# Substitutions in a minibinder against an Encephalitozoon RAD31-like protein

The target was an Encephalitozoon protein, or possibly one domain of it, annotated as similar to the DNA damage tolerance protein RAD31.

Target sequence: MEEQLYGLYDRQIRLFGKDTQRLIEESHVGIVQGPPYMLEGNERTNDIGGEILKNLVLLGVGRVTVNEHVLRSFRRMFVNEVSKINEKIRVEVIDEEHQEGAWDGYTLVIFIDQKEQARCPSIFVCSRCVAFHAPEKEHLCERHSSVSAAHDCLLGAIVVQEWVKRLQNRHSVDEYCVEL

Starting binder: GKKIKKEAVKIAKKIIKKLRERAPEPGSELDIIFNQIEYRLENRSEKDGPSSRAGLTPEEIVMIIEELIEYFKENR

The two are predicted to dock like this:
Amino acid sequence: MEEQLYGLYDRQIRLFGKDTQRLIEESHVGIVQGPPYMLEGNERTNDIGGEILKNLVLLGVGRVTVNEHVLRSFRRMFVNEVSKINEKIRVEVIDEEHQEGAWDGYTLVIFIDQKEQARCPSIFVCSRCVAFHAPEKEHLCERHSSVSAAHDCLLGAIVVQEWVKRLQNRHSVDEYCVEL
Amino acid sequence: GKKIKKEAVKIAKKIIKKLRERAPEPGSELDIIFNQIEYRLENRSEKDGPSSRAGLTPEEIVMIIEELIEYFKENR
Repeated sequence: MEEQLYGLYDRQIRLFGKDTQRLIEESHVGIVQGPPYMLEGNERTNDIGGEILKNLVLLGVGRVTVNEHVLRSFRRMFVNEVSKINEKIRVEVIDEEHQEGAWDGYTLVIFIDQKEQARCPSIFVCSRCVAFHAPEKEHLCERHSSVSAAHDCLLGAIVVQEWVKRLQNRHSVDEYCVEL
Repeated sequence: GKKIKKEAVKIAKKIIKKLRERAPEPGSELDIIFNQIEYRLENRSEKDGPSSRAGLTPEEIVMIIEELIEYFKENR
């Protein structure tokens, strides 16, 4: 039992220790991605949700809850299902209808292109600005001139890294914008 | 095509390996992010083809590595 866990997380345990890894494994993270938008008759979407899900799974988050848009984003990028990456992770898919208090008890909820109120810690991500910030801050969308898979990959890595820093009670930024 | 992307992935892995060897501390946060990028490179779906936002070009991989180095210097 413990030998498999050592091999799976060995590198990151050396980085931040068993206590941080346990906090990650005890976490319940939600990722909610808004619907694709239309630009000049073309449907536009992004893969930030799938990048974030992939990164959380690689870290060993205990429970992750996603909507259909996130799941589609992940499946566009990767051949293997989440269970092939890490069979210990509980993955849930929610419908689009949410009640007040839906996010109670979550460790974190990440809202992509869709602001919602949550009583748990949360982060708003804008795929057009390629940025994240606290959801209570007013968002004036200054659309990036060009957004690519590199932008999605970077933002997905950085937002998760900043979350881990928060779990560790280290200095973390509450906003960031990718500048490529 | 497929041959060019295969060579780009090999080059990216070599760059990542060299950066890991030069990291000031083993197991740094950059190392975790590099694992995430390597997984992305090795497990990409072929369904979306080269025009998809799901794909990473060699130039994009270099840009990602450079931006992560700058991020790490500023936000450690």

All structures and binding outcomes here were predicted computationally, and none was measured experimentally.

## Trial 1: Positions 20, 35 and 64

Leucine in place of binder Arg20, aspartate in place of Asn35 and leucine in place of Ile64 were together strongly disfavored by the calculation. Originally, Arg20 lay near the like-charged target Arg11, Asn35 hydrogen-bonded to that arginine, and Ile64 rested against target Ala150 and Cys153. The variant could not be placed reliably, leaving the cause unclear. The starting design remained the baseline.

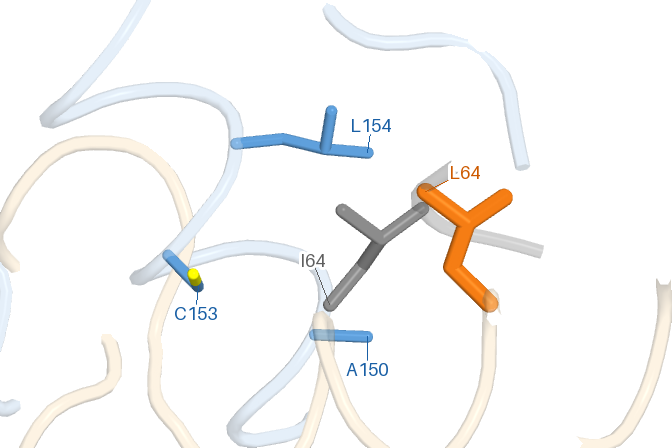
Leucine in place of Ile64, overlaid on the earlier pose near Ala150, Cys153 and Leu154, with the old side chain gray, the new one orange and target residues blue. In every panel, a dashed line is a polar contact in that particular model; the discussion ignores those that don't recur across predictions.

## Trial 2: Position 36

Methionine in place of Gln36, in the binder's second helix, was favored by the calculation and entered the baseline. Glutamine had lain against target Asn55 and Leu58. Methionine kept Asn55 and reached Leu59, Ala157 and Val160, suggesting that a flexible, nonpolar chain suited this hydrophobic patch better than an amide.

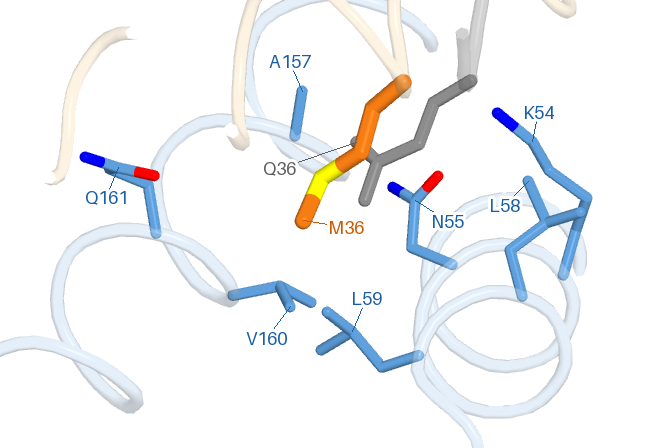
Methionine in place of Gln36, with target Asn55, Leu58, Leu59, Ala157 and Val160.

## Trial 3: Positions 35, 42 and 45

The calculation disfavored aspartate in place of Asn35, combined with isoleucine in place of Glu42 and alanine in place of Ser45. Asp35 formed salt bridges with target Arg11 and Arg14, but the pose shifted, and Ala45 lacked serine's hydrogen bond to the target Met77 backbone. Position 42 made no lasting contact either way. These losses may have outweighed the charge pairing.

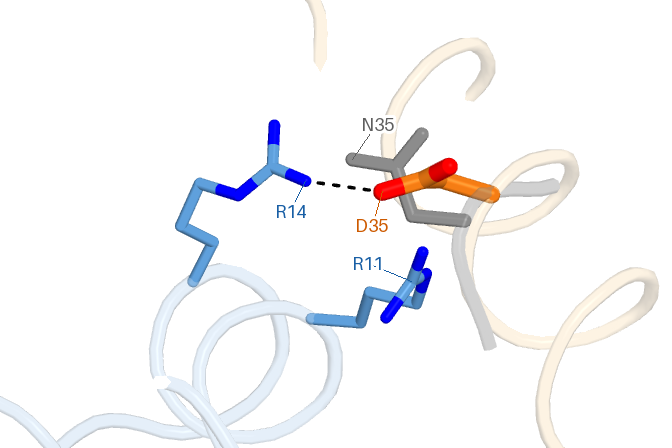
Aspartate in place of Asn35 near target Arg11 and Arg14, with the old binder overlaid on the new pose.

## Trial 4: Positions 20, 45 and 67

Isoleucine in place of Arg20, alanine in place of Ser45 and aspartate in place of Glu67 were disfavored as a set. A like charge near target Arg11 disappeared, but so did the bond to target Met77. The shorter Asp67 still touched target Leu154 while losing Val178 and a hydrogen bond to Tyr176. Lost polar contacts were a plausible cost.

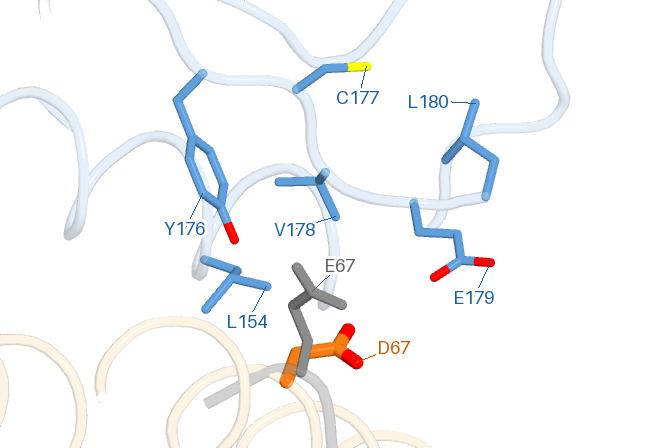
Aspartate in place of Glu67, with target Leu154, Tyr176 and Val178.

## Trial 5: Positions 44 and 47

With tyrosine in place of Arg44 and tryptophan in place of Lys47, the binder was disfavored by the calculation. Loop position 44 stayed clear of the target, while position 47 went from grazing target Arg75 and Val79 to grazing Met77 and Phe78. Neither aromatic side chain appeared to find a pocket.

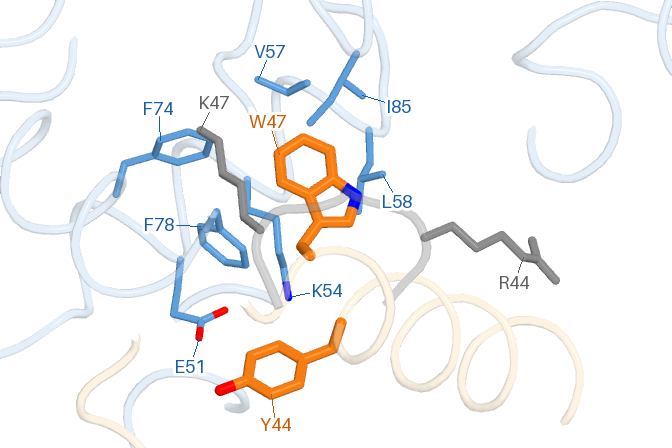
Tyrosine in place of Arg44 and tryptophan in place of Lys47, with target Lys54, Leu58 and Phe78 and the old binder overlaid on the new pose.

## Trial 6: Positions 29, 44 and 67

Aspartate in place of Glu29, isoleucine in place of Arg44 and aspartate in place of Glu67 were jointly disfavored. Asp29 retained the salt bridge to target Arg170 and hydrogen-bonded to Gln161, while Ile44 found no partner. Asp67 again lost target Tyr176 and Val178, making it a suspect, although it was never tested alone.

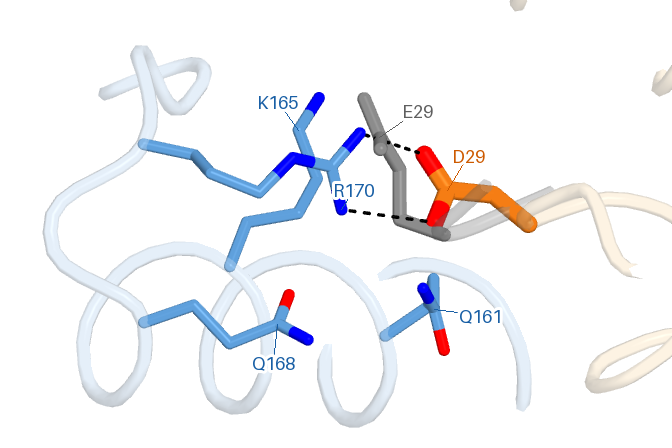
Aspartate in place of Glu29, with target Gln161, Lys165 and Arg170.

## Trial 7: Position 54

Threonine in place of binder Ala54 was strongly disfavored by the calculation. Both loop residues touched target Met77, so the local contacts did not explain the result. Elsewhere, binder Ile33 lost target Ala157 and Ile158, and binder Glu60 lost its hydrogen bond to the target Ala149 backbone.

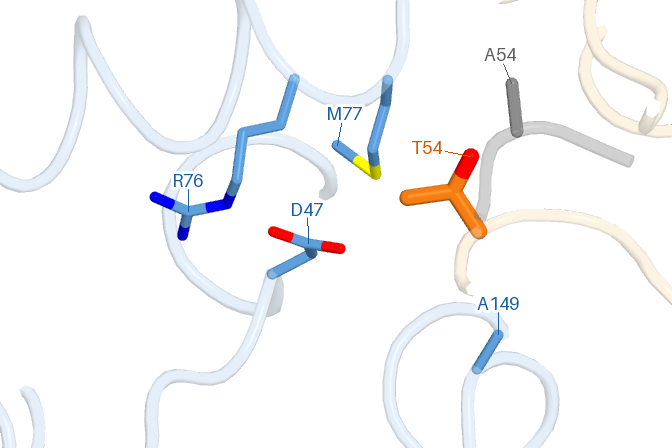
Threonine in place of Ala54, with target Arg76, Met77 and Ala149.

## Trial 8: Positions 35, 64 and 70

The calculation favored aspartate in place of Asn35, leucine in place of Ile64 and lysine in place of Glu70, and all three joined the baseline. Asp35 turned a hydrogen bond with target Arg11 into a salt bridge. Leu64 kept target Ala150 and Cys153 but released Leu154, and Lys70 brushed target Glu179, where glutamate had made no lasting contact. Better charge matching may have helped, but no substitution was isolated, and Asp35 had also appeared in disfavored combinations.

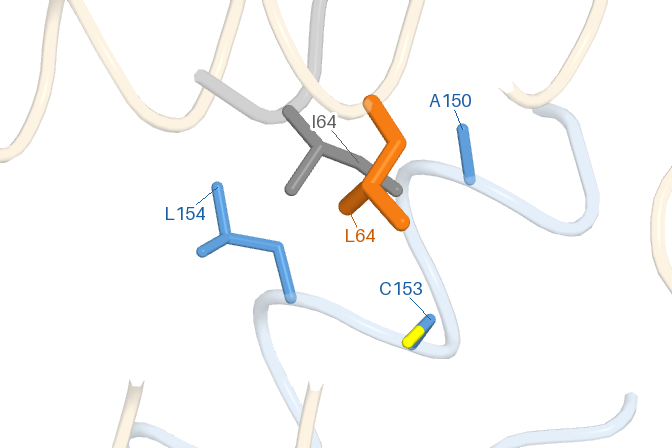
Leucine in place of Ile64, with target Ala150, Cys153 and Leu154.

## Trial 9: Position 60

Methionine in place of Glu60, in the binder's third helix, was strongly disfavored. Glutamate had only skimmed target Ala149 and Ala150. Methionine settled against target Ser148, while binder Met63 lost Ala150. Glutamate may have suited the start of this target helix, where backbone amides often welcome a negative charge.

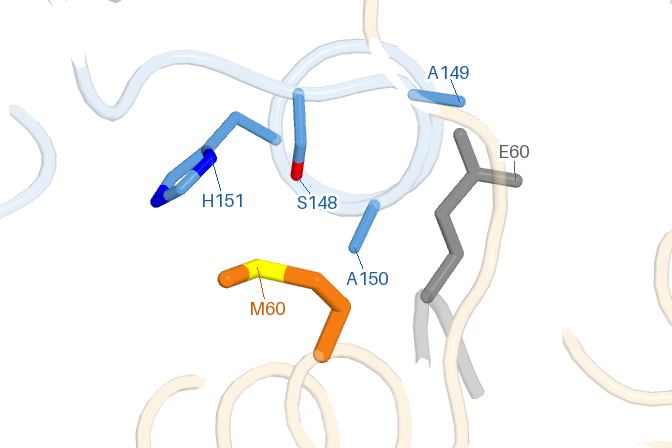
Methionine in place of Glu60, with target Ser148, Ala149, Ala150 and His151.

## Trial 10: Positions 29 and 39

Aspartate in place of Glu29 and phenylalanine in place of Tyr39 were favored by the calculation and carried into the baseline. Asp29 preserved the salt bridge to target Arg170, adding a hydrogen bond to Gln161 and contact with Lys165. Phe39 stayed against target Lys54, Leu58 and Phe78 but lost Ile85. This largely nonpolar site seemed not to need a hydroxyl, though either substitution could have supplied the gain.

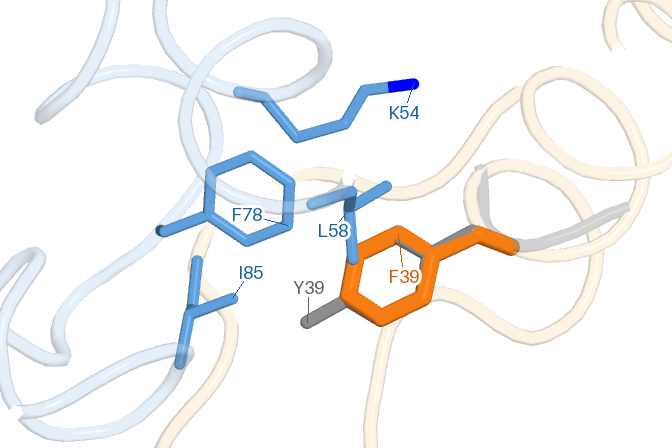
Phenylalanine in place of Tyr39, with target Lys54, Leu58, Phe78 and Ile85.

## Trial 11: Positions 36, 60 and 64

Leucine in place of Met36, arginine in place of Glu60 and alanine in place of Leu64 were heavily disfavored together. No dependable pose emerged. Branched leucine might have fitted poorly at target Leu59 and Val160, arginine reversed the charge near target Ala149, and alanine offered less to cover target Cys153. These effects could not be separated.

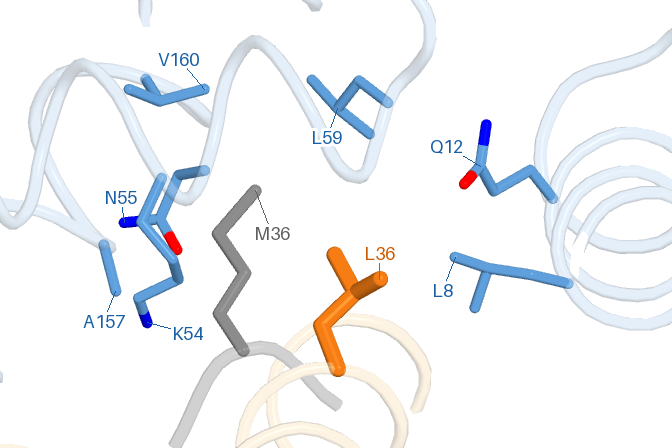
Leucine in place of Met36, overlaid on the earlier pose near target Asn55, Leu59, Ala157 and Val160.

## Trial 12: Position 54

Threonine in place of Ala54, tried on the updated baseline, was neither favored nor disfavored. Alanine had lightly touched target Arg76 and Met77, and threonine hydrogen-bonded to the Arg76 backbone without evident benefit. The contrast with trial 7 suggested that its effect depended on the rest of the binder. Alanine was kept.

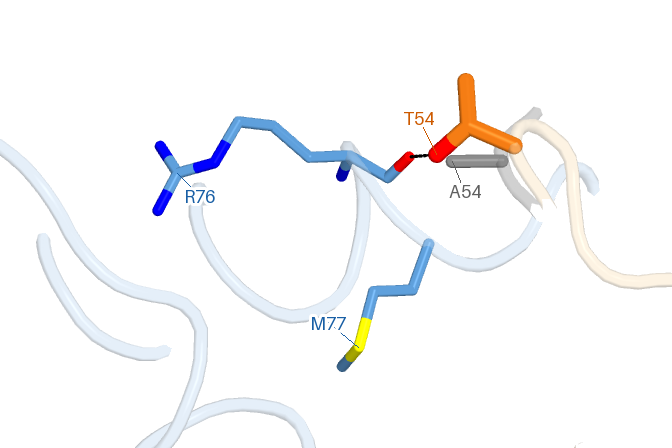
Threonine in place of Ala54, with target Arg76 and Met77.

## Trial 13: Position 56

The calculation disfavored isoleucine in place of Leu56. This binder loop residue kept target Ala149 and added Ala150, so its contacts did not account for the decline. Branching nearer the backbone may have suited the loop less well.

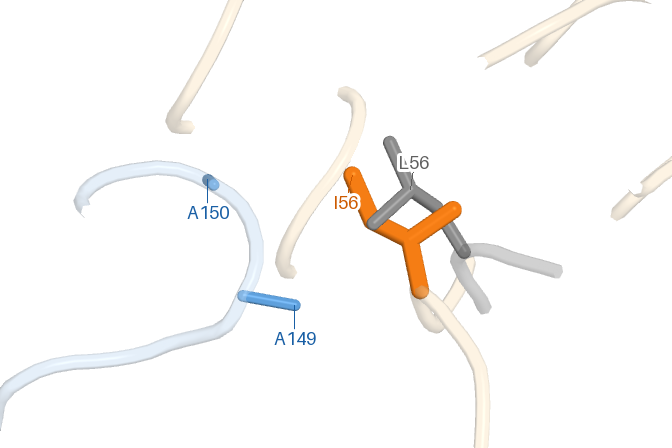
Isoleucine in place of Leu56, with target Ala149 and Ala150.

## Trial 14: Positions 40 and 60

Histidine in place of Arg40 with leucine in place of Glu60 was strongly disfavored. The variant had no trustworthy placement. Arg40 had formed a salt bridge with target Glu51 and lain along Met77 and Cys153, roles that a shorter, mostly neutral histidine would probably fill poorly. Losing Glu60 could also have been responsible.

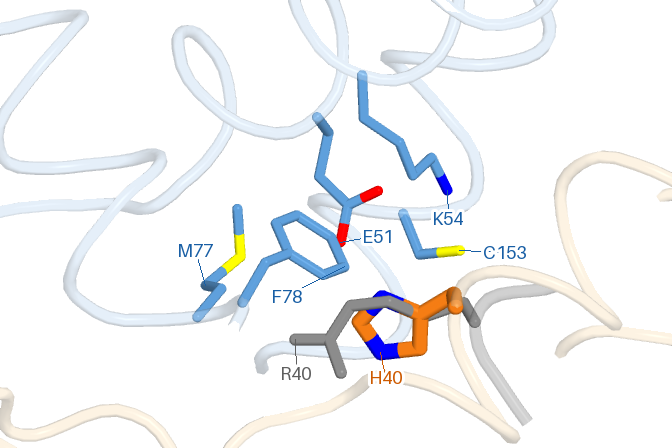
Histidine in place of Arg40, with target Glu51, Met77 and Cys153.

## Trial 15: Positions 43 and 48

Glutamate in place of Asn43 and lysine in place of Asp48 left the calculation essentially indifferent, and neither was kept. Asn43 had skimmed target Met77 and Phe78, whereas Glu43 leaned on Phe78. Position 48 remained away from the target. Neither new charge gained a salt bridge, consistent with the neutral outcome.

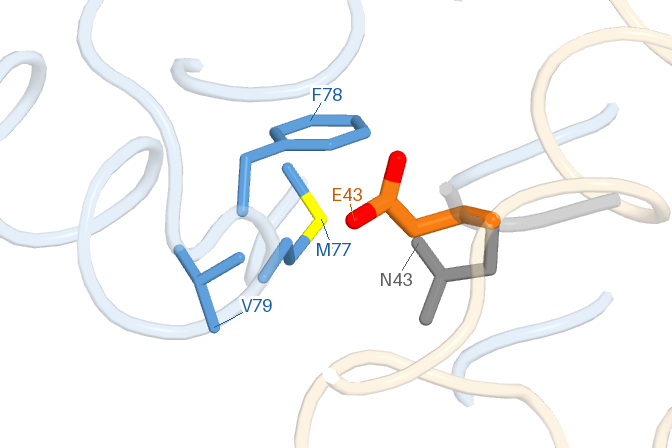
Glutamate in place of Asn43, with target Met77, Phe78 and Val79.

## Trial 16: Positions 20 and 33

Glutamine in place of Arg20 and valine in place of Ile33 were strongly disfavored by the calculation. Gln20 removed a like charge near target Arg11, but the smaller Val33 lost target Ala157 and Ile158, keeping only Gln161. Binder Phe39 and Arg40 also lost target Phe78 and Met77, respectively. Looser packing along the second helix was a plausible cause.

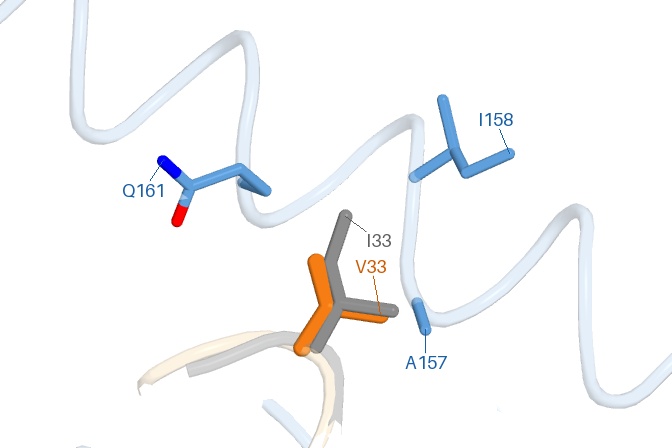
Valine in place of Ile33, with target Ala157, Ile158 and Gln161.

## The final design and what the predictions favored

The best design came from trial 10 and carried Asp29, Asp35, Met36, Phe39, Leu64 and Lys70. The calculation strongly favored it over the start and placed its interface confidently.

Final binder: GKKIKKEAVKIAKKIIKKLRERAPEPGSDLDIIFDMIEFRLENRSEKDGPSSRAGLTPEEIVMLIEELIKYFKENR

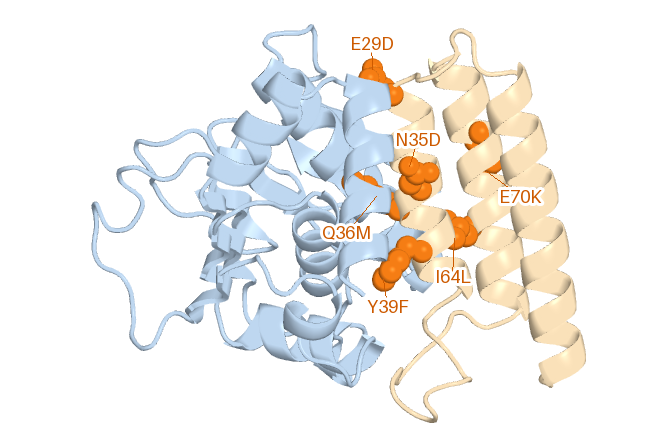
The final complex, with the target pale blue, the binder pale orange and side chains differing from the start as orange spheres.

The predictions favored a nonpolar core on the binder's second helix. Methionine at 36, reaching target Leu59, Ala157 and Val160, was the only substitution favored on its own. Around it, Ile32 covered target Leu15 and Phe16, Ile33 met target Ala157 and Ile158, and an aromatic ring at 39 lay against target Leu58 and Phe78. From the third helix, Met63, Leu64 and Tyr71 covered the target surface running from Ala150 to Ile158.

Complementary charges bordered this core: acids at binder 29 and 35 for target Arg170 and Arg11, and arginine at 40 for target Glu51.

The predictions argued for keeping binder Glu60 and Leu56 and, with less certainty, Arg20, despite its like-charged neighbor. Shortening side chains at 33, 45 or 67, putting alanine at 64 and adding aromatics at 44 and 47 were also changes to avoid, although each was disfavored only in combination.